Side-chain replacements in a nanobody directed at a glycosyltransferase

The target is a glycosyltransferase from Pseudomonadota, with the sequence: MVFPADGHIAVFTKPPVPGLVKTRLVAALGAHGAAAMHEHLLVRTLRTVTGTGASASLWIAGDTADAALRACTDEFALPVHRQTGDDLGQRMAAALRASLGTYRRVLLIGSDCPVLTTAHLHEAADRLDHDTPAVFIPAEDGGYVLVGVFATPDEHLATLLHAAFHDIPWSTAHVMRITRERLAAARVHWAELPPLWDIDRPEDLTRLRDTLR

The starting binder is a nanobody (VHH), numbered sequentially along its chain: EVQLVESGGGLVQPGGSLRLSCAASGRISDDITMAWFRQAPGQEREFVAGIKSEFGLKLYADSVRGRFTNSRDNSKNTLYLQMNSLRAEDTAVYYCAAGNGFNLDYWLRSSSWAYWGQGTLVTVSS

Co-folded model of the target and the binder:
């Protein structure tokens, strides 16, 4: 299976700063342990992404020159950008719009999902076309681990990006539900793959242990 | 009772590489954590790199991040430190340390570690 030549994978993350990442894991692992977990998941994600052979880029919420971030990401030789926008929705929309200037199929993912595979990335890209300009992989917590967009004419793209990313209650269990409602109201077609899960809470460490076996 | 024996130290030029080994023996628990510390003449021991068996989480001192790689062979109870792009300031006696099941926030403190090796000297000199 070959990733589309007109496709791109944008990876959203932030520097692994102790106390600022994976804060719900701090009681179980300590601040340095939570940051090490964030770094572990990021490297795992980048190995999966580069394993597709796709064009890819890294989008940082925070300091793009952070030494810990550079130490674990430089080996992948990806272009590095800073996320811009006042909230997560604005930052995702900006990154998608910037990438769709060059690529027709853009997938945007986080770095928290340990079970995301190259097969998931290929299938998500395959679902995108003129008739189905959006794709999601929902997260069990009510958000999503992947959103993908197909290049459409400017007016349709603006409608899609507004419906998907404007005024969404990020960091709640309602994100995917509200996103579905907004897309339906805007008459935008989308596809979904089966849900995956992220590492966020201590109970997820048991699932991760089983996965790493 | 855990015993630790380091090896692999030596003389190397700046920009060179060395690989250190630490063989652990005795009562080795599944949750054992292992680390490298170093001590230059006239200085305190400082944390270099650590690895926690659970999940294989790794922590590096900022001064070595990107240049040193810590790994562990559980079948041999051996900790490795691959040191690349060595600099004169890396010259030190390198110590292996081991402990059980403690919070990674305390890894940076040498007083937090129960077991220590005798050390292996690394000299980086032109």
């Amino acid at each position: 299976m070959v990733f589309p030549a007109d496709g791109h994978i944008a990876v959203f993350t932030k520097p692994p700063v102790p106390g600022l990442v994976k804060t719900r894991l701090v009681a179980a692992l300590g601040a340095h342990g939570a940051a090490a977990m964030h770094e572990h998941l990021l490297v795992r994600t980048l190995r999966t992404v580069t394993g597709t052979g796709a064009s890819a880029s890294l989008w940082i919420a925070g300091d793009t020159a952070d030494a810990a971030l550079r130490a674990c990401t430089d080996e992948f030789a990806l272009p590095v950008h800073r996320q811009t926008g006042d909230d997560l929705g604005q930052r995702m929309a900006a990154a998608l719009r910037a990438s769709l200037g060059t690529y027709r199929r853009v997938l945007l993912i986080g770095s928290d999902c340990p079970v995301l595979t190259t097969a998931h990335l290929h299938e998500a890209a395959d679902r995108l076309d003129h008739d189905t300009p959006a794709v999601f992989i929902p997260a069990e917590d009510g958000g999503y681990v992947l959103v993908g967009v197909f290049a459409t004419p400017d007016e349709h793209l603006a409608t899609l990006l507004h419906a998907a990313f404007h005024d969404i209650p990020w960091s709640t269990a309602h994100v995917m539900r509200i996103t579905r409602e907004r897309l339906a109201a805007a008459r935008v077609h989308w596809a979904e793959l089966p849900p995956l899960w992220d590492i966020d809470r201590p109970e997820d460490l048991t699932r991760l242990r089983d996965t790493l076996r | 009772e855990v015993q630790l024996v380091e090896s692999g130290g030596g003389l190397v030029q700046p920009g060179g590489s060395l690989r250190l080994s630490c063989a652990a023996s005795g009562r080795i628990s599944d949750d054992i954590t292992m680390a490298w510390f170093r001590q230059a003449p006239g200085q305190e021991r400082e944390f270099v790199a650590g690895i926690k068996s659970e999940f294989g989480l790794k922590l590096y001192a900022d001064s070595v991040r990107g240049r040193f790689t810590n790994s562990r062979d559980n079948s041999k109870n051996t900790l490795y430190l691959q040191m690349n792009s060595l600099r004169a300031e890396d010259t030190a006696v390198y110590y292996c340390a081991a402990g059980n099941g403690f919070n990674l926030d305390y890894w940076l403190r040498s007083s937090s570690w129960a077991y220590w090796g005798q050390g292996t000297l690394v000299t980086v000199s032109s």

All structures and binding outcomes described here are computational estimates, and none has been measured.

The first trial makes the replacement L104I in CDR3 of the starting design, and computed binding goes down sharply. In the parent, meaning the best design so far, L104 rests against H32 and G33 of a target helix, whereas the variant cannot be placed on the target with confidence. Glycine lets a neighbour come close to the helix backbone, and isoleucine, which branches nearer its own main chain than leucine does, may be the wrong shape for that approach. L104 is retained.

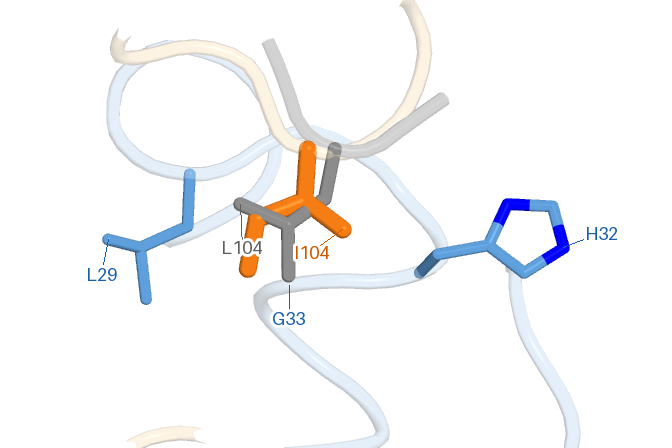
L104I beside target L29, H32 and G33, with the old side chain in gray, the new one in orange and the target's residues in blue. In every panel, a dashed line is a polar contact in that particular model; the text follows the consensus of the predictions, so the two can differ.

D105S, at the next CDR3 position, is far inferior by the score. The parent's D105 lies against target G30 and A31, and forms hydrogen bonds with the backbone of A31 and H32 and with the H32 side chain. These residues mark the start of a helix, where free backbone amides typically welcome a carboxylate. Serine is shorter and uncharged and probably cannot reproduce the arrangement, although no reliable complex is available to confirm this. The aspartate stays.

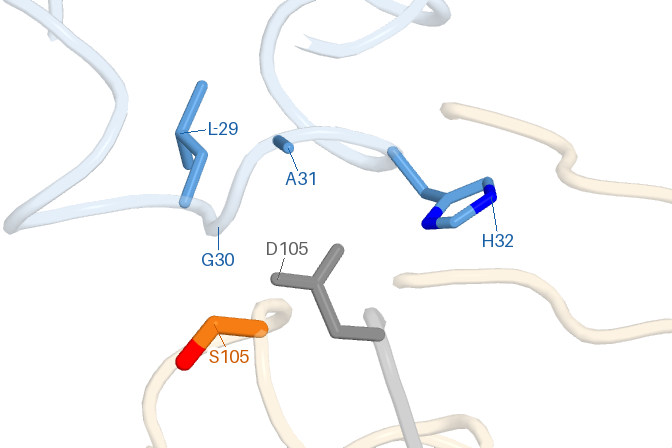
D105S with target L29, G30, A31 and H32.

In CDR2, L57I gives a poorer predicted binder and is set aside. L57 makes nonpolar contact with target A36, M37 and H40, further along the same helix, while the position of the isoleucine variant on the target is uncertain. The two side chains match in size and are similarly hydrophobic, so the loss more likely reflects their shape.

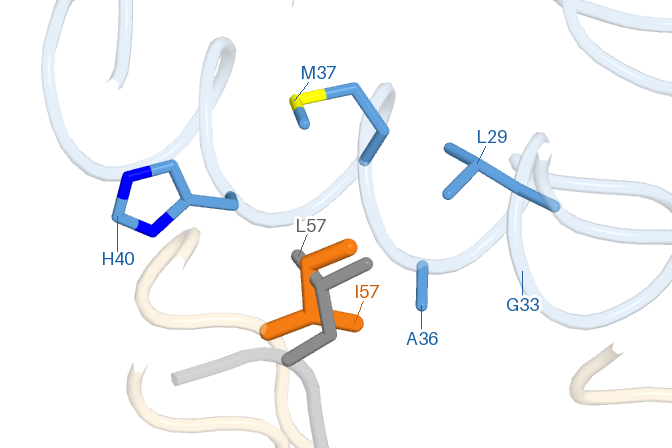
L57I with target L29, G33, A36, M37 and H40.

The CDR3 replacement N103F is predicted to be strongly deleterious. N103 only grazes target L29 and G30, and with phenylalanine there is no dependable model of the complex. A light contact need not mean that there is room to fill, and the ring may crowd the target or disturb the adjoining binder residues L104 and D105. The parent is unchanged.

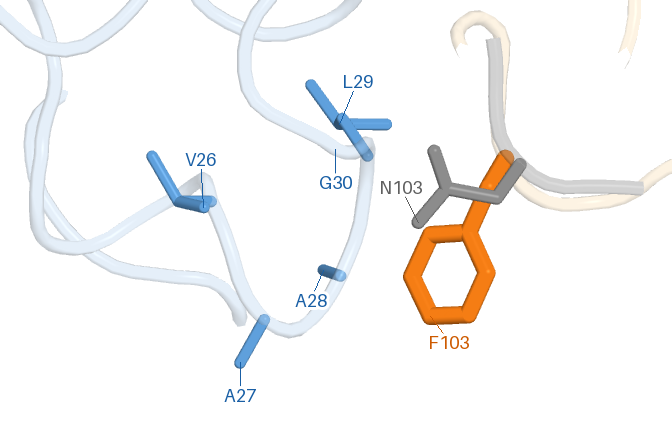
N103F with target V26, A27, A28, L29 and G30.

With L104H in CDR3, computed binding falls steeply, and the leucine is again kept. Its contacts with target H32 and G33 have no trustworthy counterpart in the variant, whose placement is unresolved. A flat, polar imidazole is presumably a poor substitute against this surface. Together with L104I, the result suggests that the site depends on the particular shape of leucine as well as its nonpolar character.

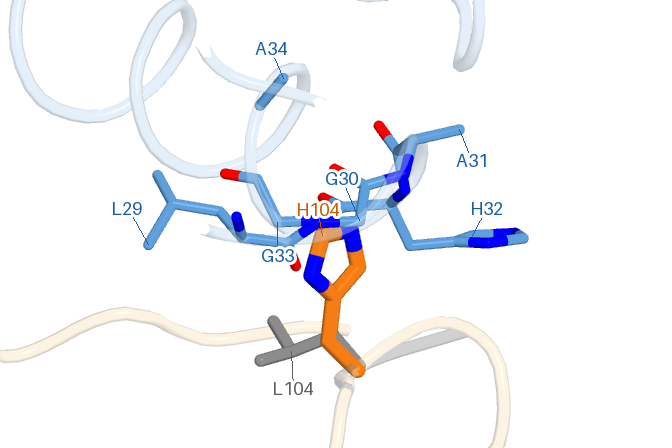
L104H, with the variant laid onto the parent's pose, near target L29, G30, A31, H32, G33 and A34.

F55Y, in CDR2, is predicted to be neutral. The parent's F55 touches target M37, L205, L208 and R209. Tyrosine preserves these contacts except the one with L208, and its backbone forms a hydrogen bond to target H40. The added hydroxyl thus appears to be tolerated without any net advantage, and the replacement is not adopted.

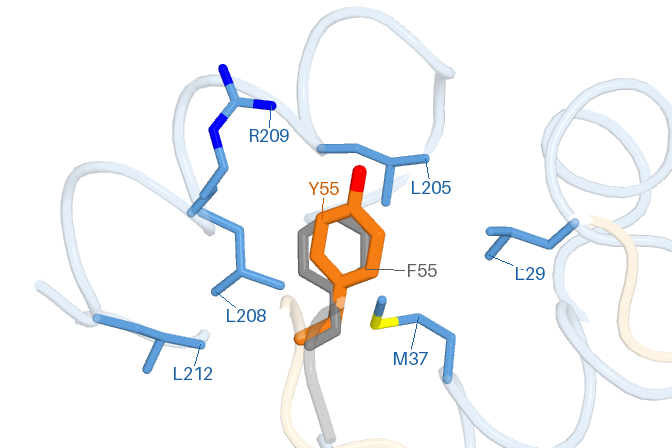
F55Y with target L29, M37, L205, L208, R209 and L212.

At the same position, F55L makes computed binding go up. Of the ring's contacts, leucine retains only target R209, and the binder also loses the salt bridge from E54 to R209 and the contact of L57 with target H40. In exchange, the backbone of binder G56 hydrogen-bonds to H40, and binder L57 and F102 both reach target L29. A plausible reading is that the smaller side chain lets the loops settle differently, with gains among its neighbours outweighing its own losses. This variant becomes the parent.

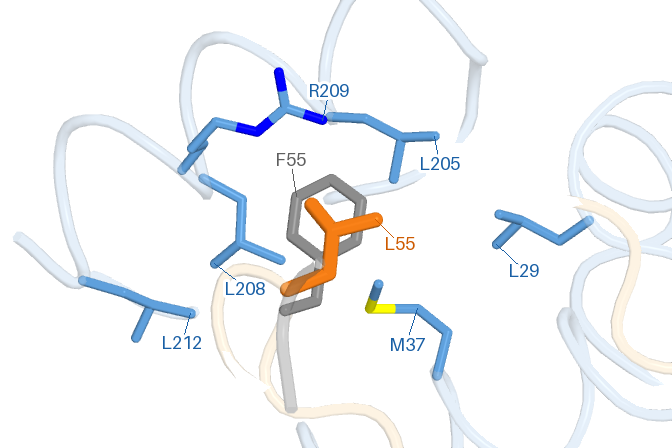
F55L with target L29, M37, L205, L208, R209 and L212.

The next trial, L55I, is inferior by the score, so L55 remains. Both side chains lie against target R209, and the contacts do not explain the difference. Since isoleucine is as small as leucine, reduced bulk alone cannot account for the preference at this CDR2 position, and the point of branching may matter too.

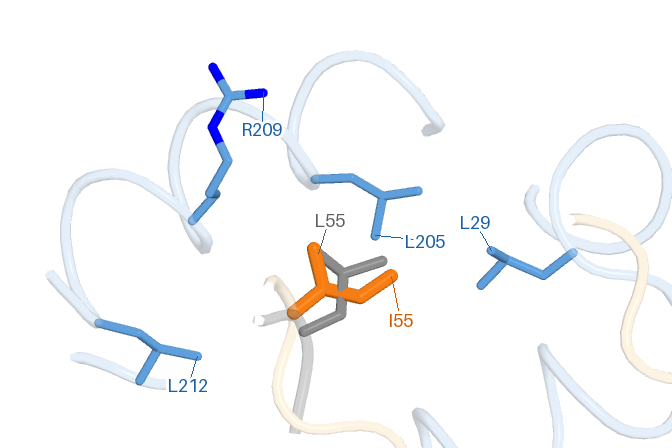
L55I with target L29, L205, R209 and L212.

L108F, in CDR3, yields a better predicted binder. Leucine makes only glancing contact with target H32, whereas phenylalanine sits firmly against it. Meanwhile binder L55 shifts from target R209 to L205, a more hydrophobic partner. Aromatic rings pair well with histidine, and the longer reach of phenylalanine probably helps to enclose H32. F108 is carried forward with L55.

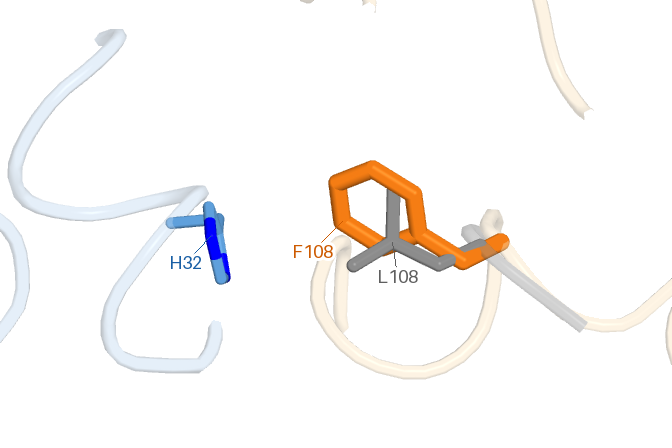
L108F with target H32.

E54I in CDR2 and L104M in CDR3, made together, are predicted to be deleterious. I54 touches target R209, as E54 does in the parent. M104 keeps the main-chain hydrogen bond with target L29 and the contact with G33, but loses H32. Elsewhere, binder L55 leaves target L205, binder G56 loses its hydrogen bond to target H40, and binder L57 trades target L29 for H40. This trial alone cannot divide the loss between the replacements, and neither is kept.

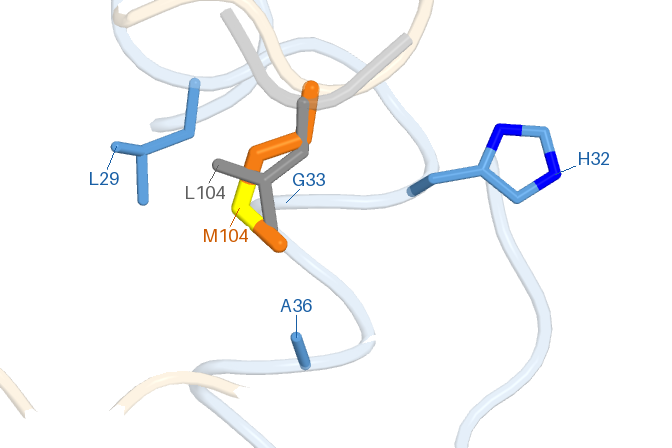
L104M with target L29, H32, G33 and A36.

The pair D31V in CDR1 and K52L in CDR2 is superior to the parent by the score. Neither position makes a persistent contact with the target before or after, but the salt bridge between binder E54 and target R209 returns. The effect is presumably indirect: exchanging these charged side chains for nonpolar ones may alter how the loops sit, or free E54 from the pull of a nearby lysine. Neither replacement can be credited separately, and both enter the parent.

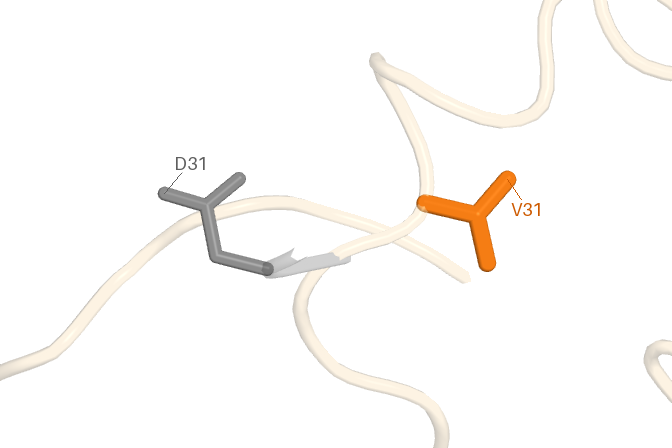
D31V, with the old binder laid onto the new pose and no target residue near enough to draw.

W107F, in CDR3, sends computed binding far down and is discarded. W107 has no lasting contact with the target, yet the phenylalanine variant cannot be docked convincingly. Interface contacts therefore offer no explanation. One possibility is that the larger indole supports the loop conformation that presents binder L104, D105 and F108.

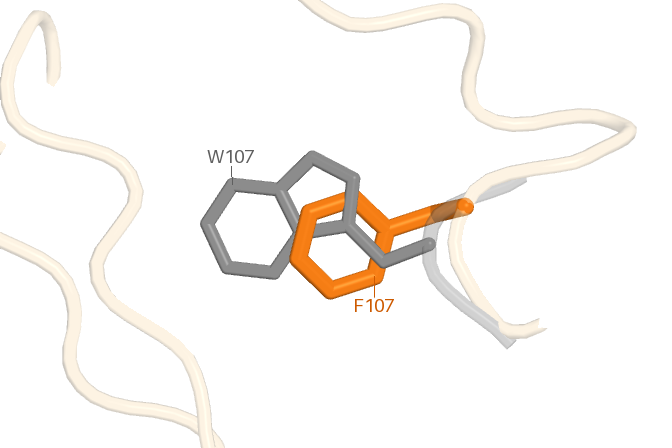
W107F, with the variant laid onto the parent's pose and no target residue near enough to draw.

Further along CDR3, S110P leaves computed binding about where it is. Neither serine nor proline engages the target consistently, and the loop seems to accept the backbone restriction of proline without profiting from it. The parent keeps S110.

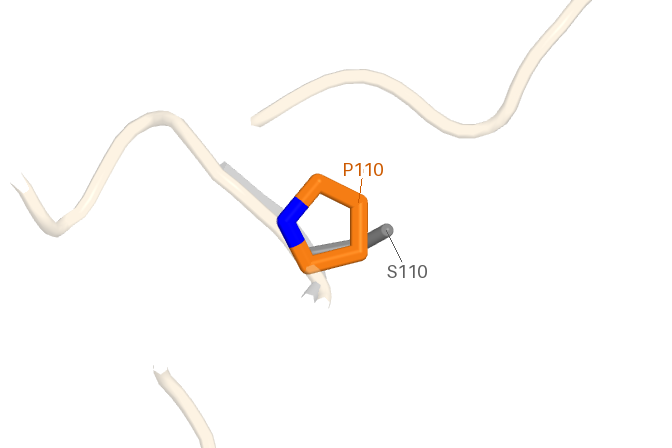
S110P, with no target residue close enough to be shown.

E54I, now made alone in CDR2, is roughly equivalent by the score and is not adopted. Isoleucine gives up the salt bridge with target R209 but still lies against that residue, which suggests that the charge pair adds little. By inference, L104M is the likelier cause of the earlier paired loss, although the parent has since changed. The result also cautions against attributing the gain from D31V and K52L to the restored salt bridge.

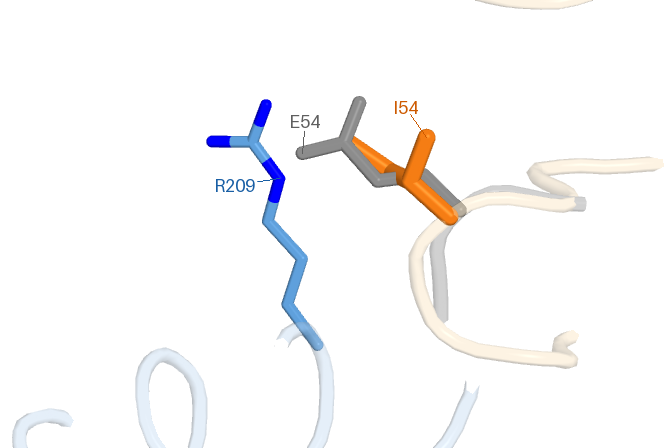
E54I with target R209.

The CDR3 replacement N100Q is predicted to be neutral. It lengthens an amide side chain by a methylene group, and neither form holds a stable contact with the target. N100 is retained.

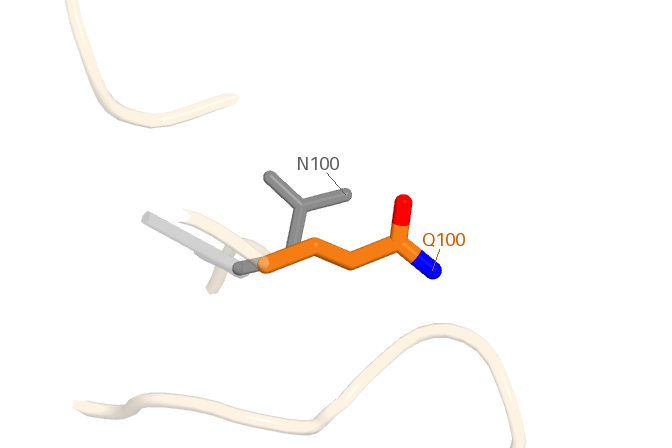
N100Q, with no target residue close enough to be shown.

The best design overall carries D31V, K52L, F55L and L108F. It is a far better predicted binder than the starting nanobody, and its interface is modelled with confidence. Its sequence is: EVQLVESGGGLVQPGGSLRLSCAASGRISDVITMAWFRQAPGQEREFVAGILSELGLKLYADSVRGRFTNSRDNSKNTLYLQMNSLRAEDTAVYYCAAGNGFNLDYWFRSSSWAYWGQGTLVTVSS

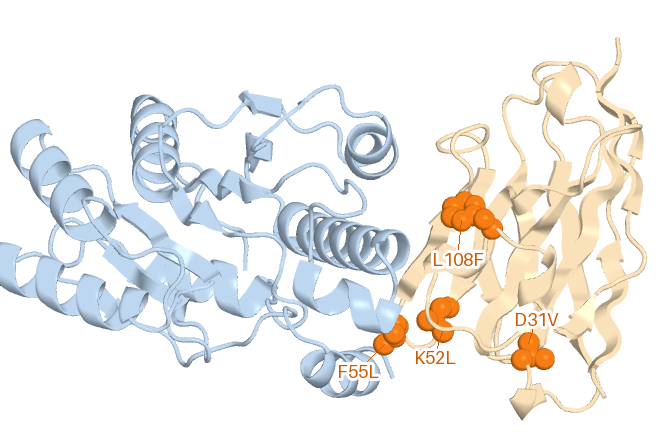
The whole final complex, with the target in pale blue, the binder in pale orange and the side chains that differ from the start as orange spheres.

Against this target, the predictions favor a binder that closely fits the stretch from target L29 to H40. In CDR3 they favor aspartate at 105 for hydrogen bonds at the start of the helix, leucine at 104 against target H32 and G33, and phenylalanine at 108 against H32. In CDR2 they favor leucine at 57 over target L29, A36 and M37, and leucine at 55 beside target L205. Binder G56 bonds through its backbone to target H40, binder L59 touches target H32, and framework R65 forms a salt bridge with target E39 while contacting A68 and A71, although no trial tests these positions.

The predictions also favor the nonpolar pair V31 and L52 in the binder, despite their lack of steady target contact, and are indifferent to the single replacements tried at binder positions 54, 100 and 110. They argue against isoleucine in place of leucine at 55, 57 or 104, histidine and probably methionine at 104, serine at 105, phenylalanine at 103, and reducing W107 to phenylalanine.